Designing a helical minibinder for an Omnitrophica (2Fe-2S)-binding protein

How can a small helical protein grip a surface where greasy side chains, exposed backbone and charges of both signs lie close together? That is the problem at this site on a (2Fe-2S)-binding protein from an Omnitrophica bacterium. Covering hydrophobic groups is usually favorable, but covering polar ones is costly unless they find new partners. All structures and binding outcomes here are computer predictions, not measurements.

Target sequence: MIDVVFDPWDLTGKGEEGDSLLEIALEHGIPLQHACGGDAVCSTCAVRVIKGEVALSDMEDLEEETLDKLLPDRTANTRLACQTRIVLESRATLVRVISLEEQRLPSA

Starting binder, 63 residues: DQNIEEAMIIFEILLAMIEILEDLIEEAKQNGRDAEELEEIKQIALRMAKRYRRYLKKNKKKQ

Co-folded model of the target and the binder:
């Protein structure tokens, strides 16, 4: 089991290997947007990975194509939360991501 | 087996290194400093860690 922190809310979900970041957020009541329902055809679930990239699945072609189309100016650590899954449950690893749609909210 | 145990230790070291690098990269960016060299080192460590993770998963069923 691994902790996944979602900024800007600073809310933590707990994930297991195979869980997507979106699934973790929804199971823990974290208001991560997902307009397409997790089908990788929108960018509303887009997150930037701050910490824990080693615990996350590699980007597949579909995710990359969607990001290229919808977020062409993205940073290298940008992922779609619906397409990004936990692949490592090590306790030494914590995952932290920040929602691109919500990152403009005031933070402390 | 001894090879699997050594790989587990190396993997844990790589995880710790990556965690430290990610903290340093974030700190540098928050202070407006360049993190390019740290990001390059992190990518090397990530590639190594992913190879060890695959090796350990493949050999898990031998136990």
């Amino acid at each position: 089991m691994i902790d996944v922190v979602f900024d800007p809310w600073d809310l933590t979900g707990k994930g297991e290997e195979g869980d997507s970041l979106l699934e973790i957020a929804l199971e823990h009541g974290i208001p991560l947007q997902h307009a397409c329902g997790g089908d990788a055809v929108c960018s509303t679930c887009a997150v930037r990975v701050i910490k824990g990239e080693v615990a996350l699945s590699d980007m597949e072609d579909l995710e990359e194509e969607t990001l290229d189309k919808l977020l062409p100016d993205r940073t290298a650590n940008t992922r779609l939360a619906c397409q990004t899954r936990i692949v490592l449950e090590s306790r030494a690893t914590l995952v932290r991501v920040i929602s691109l749609e919500e990152q403009r909210l005031p933070s402390a | 087996d001894q090879n699997i145990e050594e790989a587990m230790i190396i993997f844990e070291i790589l995880l710790a290194m990556i965690e430290i690098l990610e903290d340093l990269i974030e700190e540098a960016k928050q202070n407006g400093r360049d993190a390019e060299e740290l990001e390059e080192i992190k990518q090397i460590a990530l590639r190594m860690a992913k190879r060890y993770r695959r090796y350990l998963k493949k050999n898990k069923k031998k136990q």

The site includes the target's Ile50 and Lys51 on a strand, Glu53 and Val54 in a short helix, and neighboring loops. The binder faces it with two helices. Each round mutates the current lead, initially the starting binder, and is judged against it.

1. What happens with aspartate in place of Glu19 and leucine in place of Glu22, both in the first helix? Predicted binding is reduced. In the lead, both glutamates lie against the target's Lys51, with Glu19 forming a salt bridge and Glu22 hydrogen bonding to the target backbone at Gly52 and Glu53. The variant has no reliable placement, so lost polar contacts are only a plausible explanation.

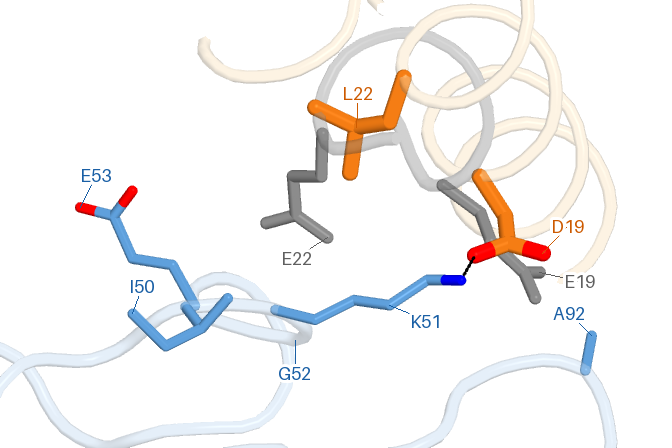
Aspartate for Glu19 and leucine for Glu22 near the target's Lys51, Gly52 and Glu53, with old side chains gray, new ones orange and target residues blue. Dashes in these pictures mark polar contacts in a single prediction; the description keeps to bonds found in a majority of the models.

2. How does the second helix take tyrosine in place of Gln43 and phenylalanine in place of Leu46? The pair is predicted to impair binding. Gln43 only grazes the target's Glu53, while Leu46 rests against Glu53 and Val54. Two aromatic rings may crowd this spot, but the variant's position is too uncertain to tell.

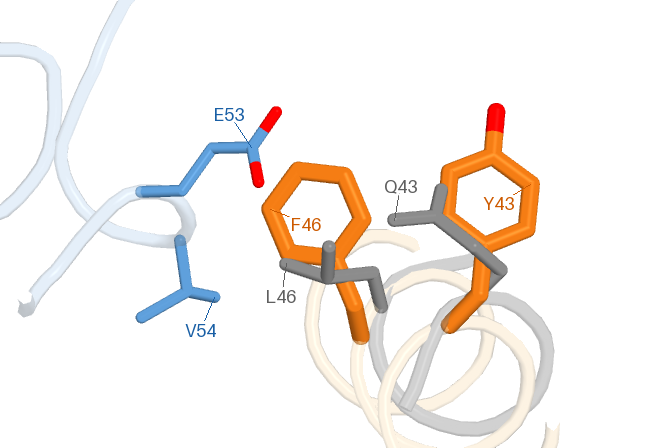
Tyrosine for Gln43 and phenylalanine for Leu46, beside the target's Glu53 and Val54.

3. What about aspartate in place of Glu22 and lysine in place of Arg53, which keep both charges? This variant is predicted to bind worse. It finds no dependable position, whereas the lead's Glu22 reaches the target backbone and its Arg53 lies against the target's Val87. Aspartate is shorter and lysine lacks arginine's flat, branched tip, so reach or shape may matter as well as charge.

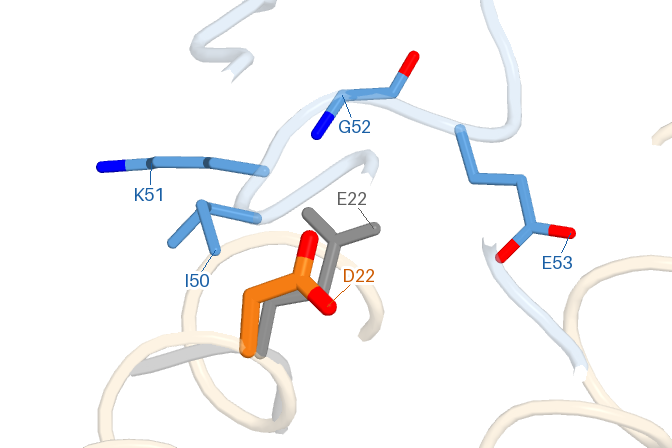
Aspartate for Glu22, overlaid on the lead's pose near the target's Lys51, Gly52 and Glu53.

4. What follows from glycine in place of Glu12, in the first helix, and tyrosine in place of Lys42, in the second? Predicted binding is improved, and both are carried forward. Position 12 has no lasting contact either way, and Tyr42 merely brushes the target's Glu53, where lysine made a salt bridge. Elsewhere, the binder's Arg53 gains a hydrogen bond to the target's Val54 backbone, while Glu22 loses both its backbone bond to Glu53 and its closeness to that like charge. These adjustments may explain the gain, but neither mutation can be credited alone.

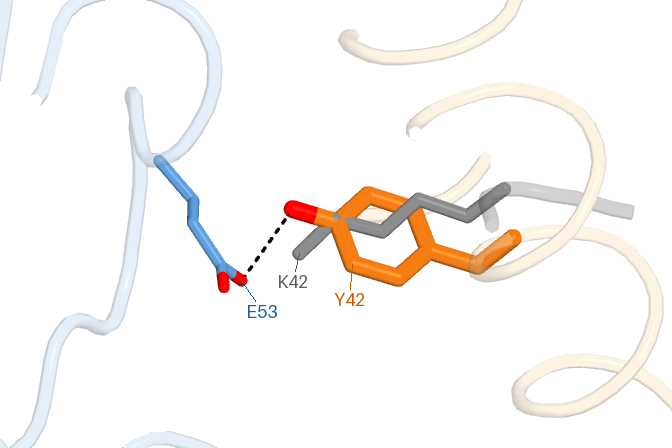
Tyrosine for Lys42, next to the target's Glu53.

5. Does leucine in place of Ile18, in the first helix, make a difference? It is predicted to strengthen binding, and it joins the lead. Both isomers sit against the target's Val54, so the contacts do not explain the gain. Leucine's branching may fit that valine better, and it also generally favors helices more than isoleucine does.

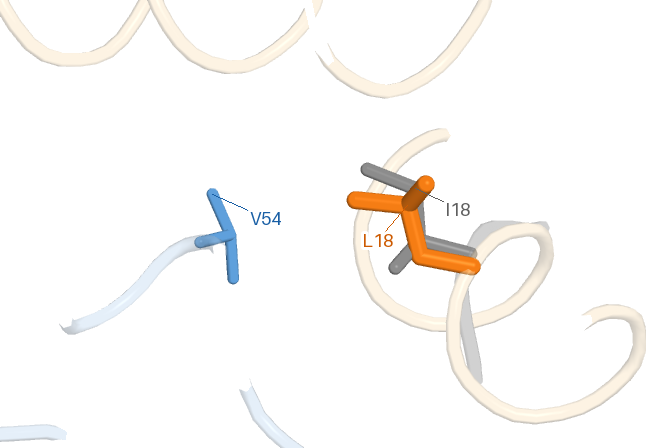
Leucine for Ile18, with the target's Val54.

6. How do phenylalanine in place of Leu15 and glutamate in place of Arg53 fare? They are predicted to be very harmful. Phe15 keeps leucine's contact with the target's Val54 and adds Thr93, but the binder shifts. Its Arg53 had hydrogen bonded to the target backbone at Val54 and Leu56 and lain against Val87; glutamate only meets Leu88. A carboxylate cannot donate hydrogen bonds to backbone carbonyls, a likely part of the cost.

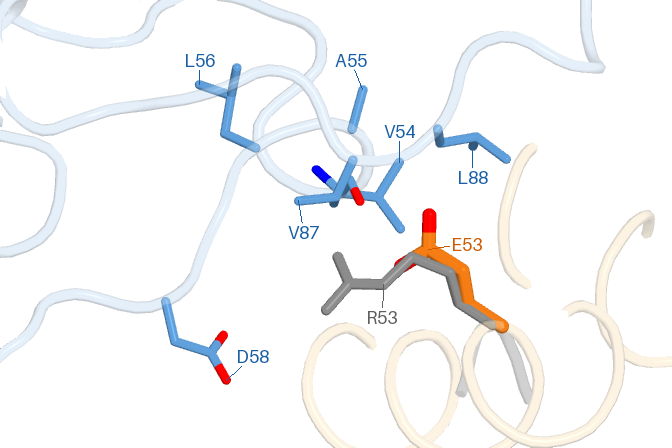
Glutamate for Arg53, with the target's Val54, Leu56, Asp58, Val87 and Leu88.

7. What is the effect of aspartate in place of Glu19 with phenylalanine in place of Ala49, one on each helix? The combination is predicted to weaken binding. Yet Asp19 makes a salt bridge and a backbone hydrogen bond with the target's Lys51, where this lead's Glu19 has no stable contact, and Phe49 meets Val54 more fully than alanine does. The binder's Leu46, however, loses Val54, so the ring may displace a better-fitting neighbor.

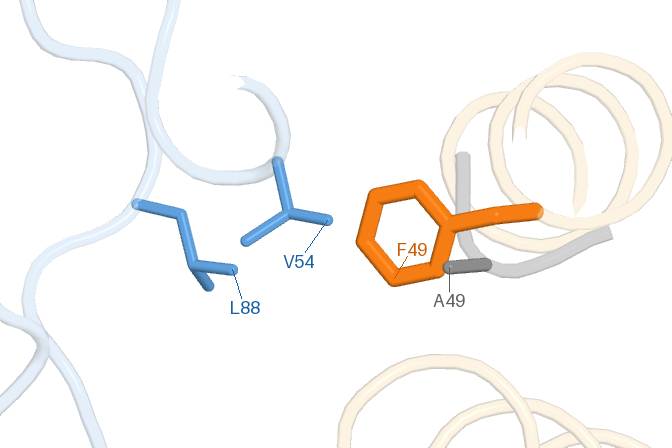
Phenylalanine for Ala49, near the target's Val54 and Leu88.

8. What if the first helix carries phenylalanine in place of Glu22 and tyrosine in place of Glu26? Predicted binding is reduced. Phe22 still leans on the target's Lys51 but cannot make glutamate's hydrogen bond to Gly52. Tyr26 keeps neither Glu26's salt bridge to the target's Arg48 nor its contact with Ile50. Lys51 also swaps salt-bridge partners, from the binder's Asp23 to Glu19. The rings appear to give up polar contacts for little in return.

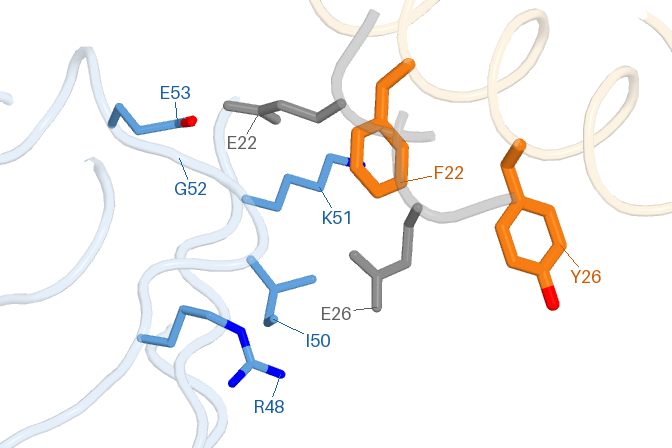
Phenylalanine for Glu22 and tyrosine for Glu26, with the target's Arg48, Ile50, Lys51 and Gly52.

9. What does leucine in place of Glu22 do on its own? It is predicted to impair binding severely, and no credible docking arrangement remains. Glutamate lays its carbon chain along the target's Lys51 and hydrogen bonds to the Gly52 backbone. Leucine could supply only the nonpolar contact, which suggests that the polar tip matters.

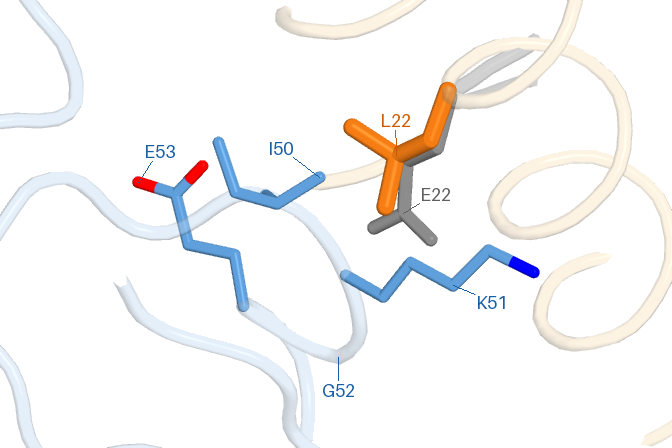
Leucine for Glu22, superimposed on the lead's pose beside the target's Lys51 and Gly52.

10. How does the second helix respond to phenylalanine in place of Arg53 and tyrosine in place of Lys57? The pair is predicted to be harmful. Phe53 covers the target's Val87 and Leu88 but forfeits arginine's backbone hydrogen bonds. Tyr57 just skims the target's Glu17, losing lysine's salt bridge there and its bond to the Val87 backbone. The binder's Lys50 picks up a bond to the target's Leu56 backbone, apparently too little to compensate.

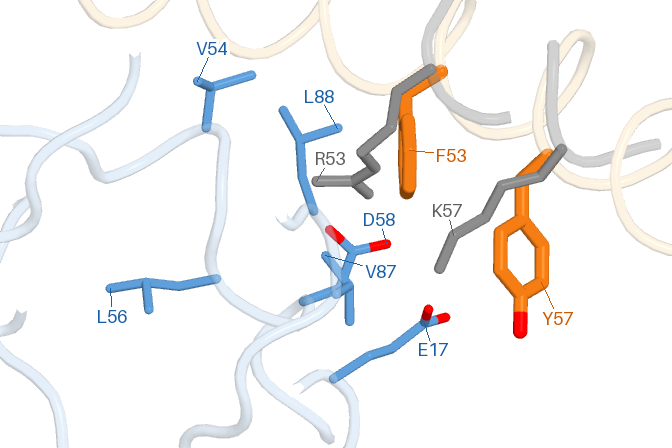
Phenylalanine for Arg53 and tyrosine for Lys57, near the target's Glu17, Leu56, Val87 and Leu88.

11. And histidine in place of Leu46 with isoleucine in place of Lys57? The variant is predicted to bind much worse, and cannot be placed with confidence. Histidine puts a polar ring where leucine covers the target's Val54, while isoleucine cannot reproduce lysine's bonds to Glu17 and Val87. Either could be responsible.

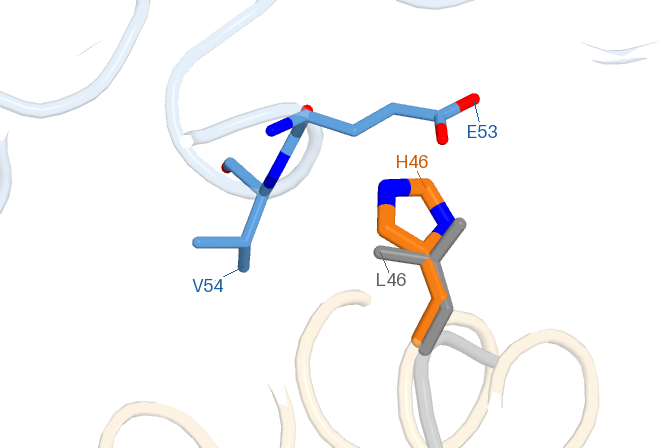
Histidine for Leu46, overlaid on the lead's pose by the target's Glu53 and Val54.

12. What comes of aspartate in place of Glu22 and glycine in place of Tyr42? Predicted binding is sharply reduced. In this lead, Glu22 hydrogen bonds to the target's Gly52 and Tyr42 to its Glu53. Aspartate may fall short, and glycine removes a side chain while loosening the helix, but the variant's uncertain placement leaves the cause open.

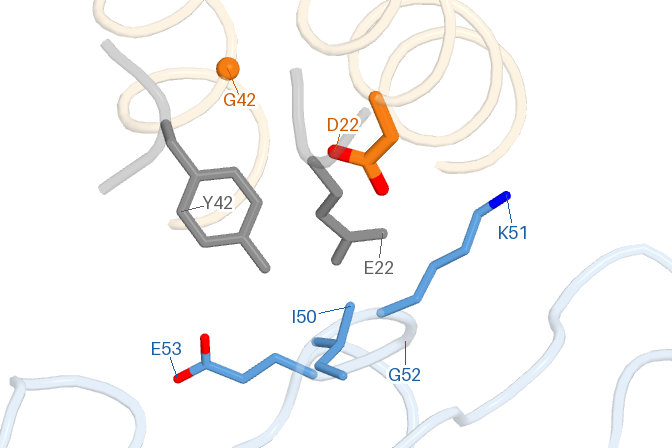
Aspartate for Glu22 and glycine for Tyr42, with the target's Lys51, Gly52 and Glu53.

13. How does the first helix fare with glutamine in place of Leu15 and aspartate in place of Ala16? The pair is predicted to improve binding, and both are kept. Position 15 moves from the target's Val54 to its Arg91, and Asp16 forms a salt bridge with that arginine where alanine had no regular partner. The binder's Gly12 backbone also bonds to Arg91, Phe11 reaches Val54, and Glu26 pairs with Lys51. The gain plausibly comes from engaging the arginine while Val54 stays covered.

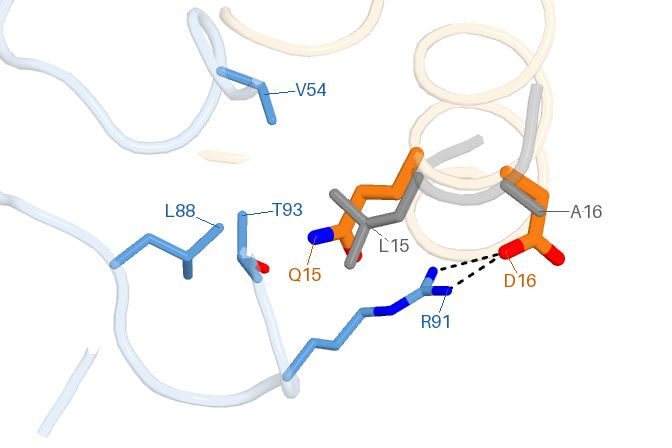
Glutamine for Leu15 and aspartate for Ala16, with the target's Val54, Leu88 and Arg91.

14. What happens with methionine in place of Leu18? It is predicted to weaken binding greatly. Methionine touches the target's Val54 just as leucine does, so the contacts offer no explanation. Together with the isoleucine result, this suggests that exact shape matters here, beyond being hydrophobic.

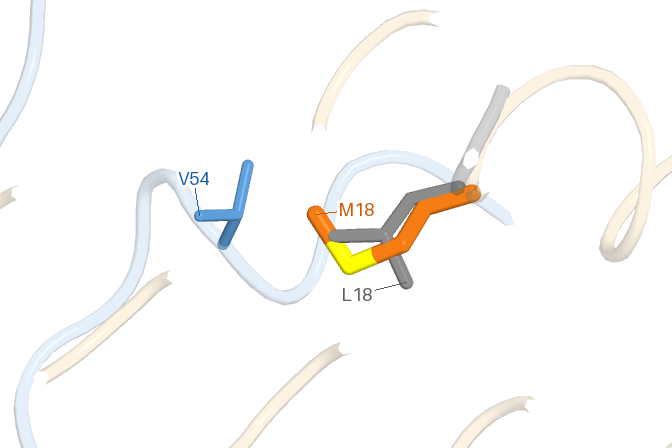
Methionine for Leu18, with the target's Val54.

15. What about aspartate in place of Gly12 and histidine in place of Glu22? The variant is predicted to bind far worse, with no trustworthy position on the target. The lead's Gly12 bonds to the target's Arg91 through its backbone, an approach that a side chain might obstruct. Histidine may also miss glutamate's bond to Gly52, and the two effects cannot be separated.

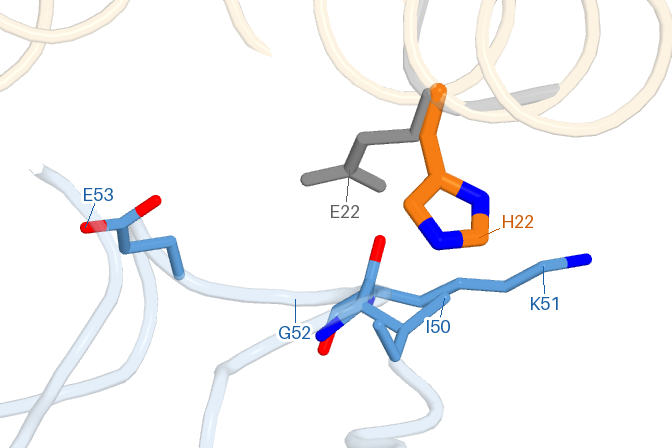
Histidine for Glu22, superimposed on the lead's pose near the target's Lys51 and Gly52.

16. What results from isoleucine in place of Glu26, in the first helix, and glutamine in place of Asn59, in the second? The pair is predicted to be helpful and enters the lead. Ile26 trades a salt bridge with the target's Lys51 for nonpolar contact with Ile50 and Lys51, while position 59 makes no persistent contact before or after. A compact hydrophobe may suit this strand, unlike the earlier tyrosine, though Gln59 could contribute indirectly.

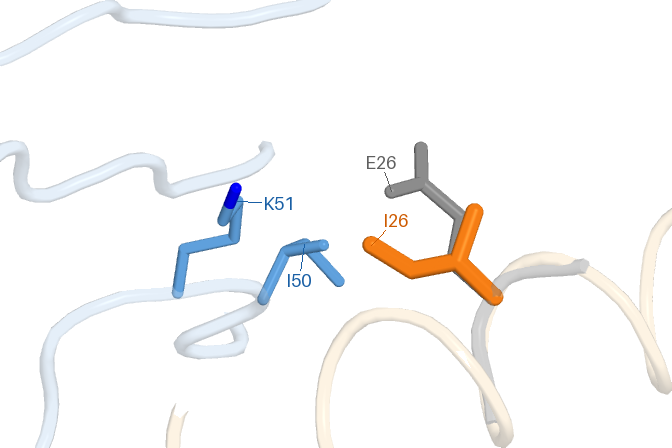
Isoleucine for Glu26, beside the target's Ile50 and Lys51.

17. How do glutamine in place of Asp16 and glycine in place of Arg53 fare? Predicted binding is greatly reduced. Gln16 loses the salt bridge to the target's Arg91, and the binder's Gly12 and Gln15 lose that arginine too. Gly53 gives up the backbone bonds to the target's Val54 and Leu56, a salt bridge with Asp58 and contact with Val87. The binder's Lys50 reaches Val54 and Leu56, but Phe11 leaves Val54. Weakening both helices' contacts at once probably explains the size of the loss.

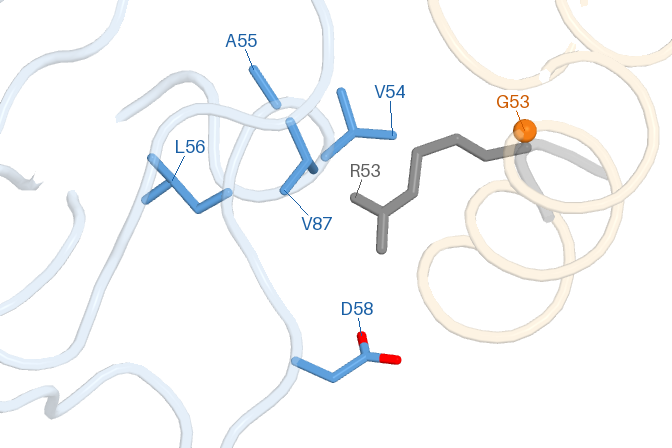
Glycine for Arg53, with the target's Val54, Leu56, Asp58 and Val87.

The best design is the lead from round 16, carrying Gly12, Gln15, Asp16, Leu18, Ile26, Tyr42 and Gln59. It is predicted to bind far better than the starting binder, with a confidently modelled interface.

Final binder: DQNIEEAMIIFGILQDMLEILEDLIIEAKQNGRDAEELEEIYQIALRMAKRYRRYLKKQKKKQ

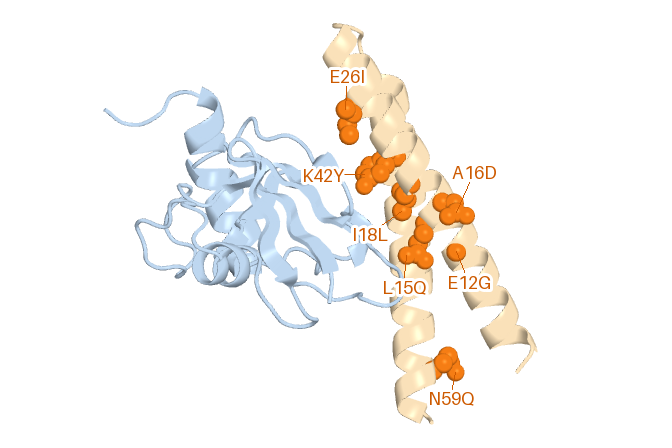
The final complex, with the target pale blue, the binder pale orange and side chains that differ from the start as orange spheres.

The predictions favor a fitted hydrophobic cover for the target's Val54, supplied by the binder's Phe11, Leu18 and Leu46, with leucine preferred over isoleucine or methionine at 18. Nearby, compact Ile26 lies against the target's Ile50 and Lys51, and Tyr42 against its Glu53.

Around that center, they favor polar groups with the right reach. The binder's Glu22 bonds to the target's Gly52 backbone, and Asp23 pairs with Lys51. The target's Arg91 is met by Gly12's backbone, Gln15 and the acids Asp16 and Glu19. On the second helix, Arg53 bonds to the target backbone at Val54 and Leu56 and joins Lys50 and Arg54 around the target's Asp58, while Lys57 reaches the Val87 backbone.

The predictions argue against replacing the binder's Glu22 or Arg53, even with the same charge, and against rings at 46 or 49, although most of that evidence comes from paired mutations. Added bulk appears to be a poor trade for hydrogen bonds to this target's backbone.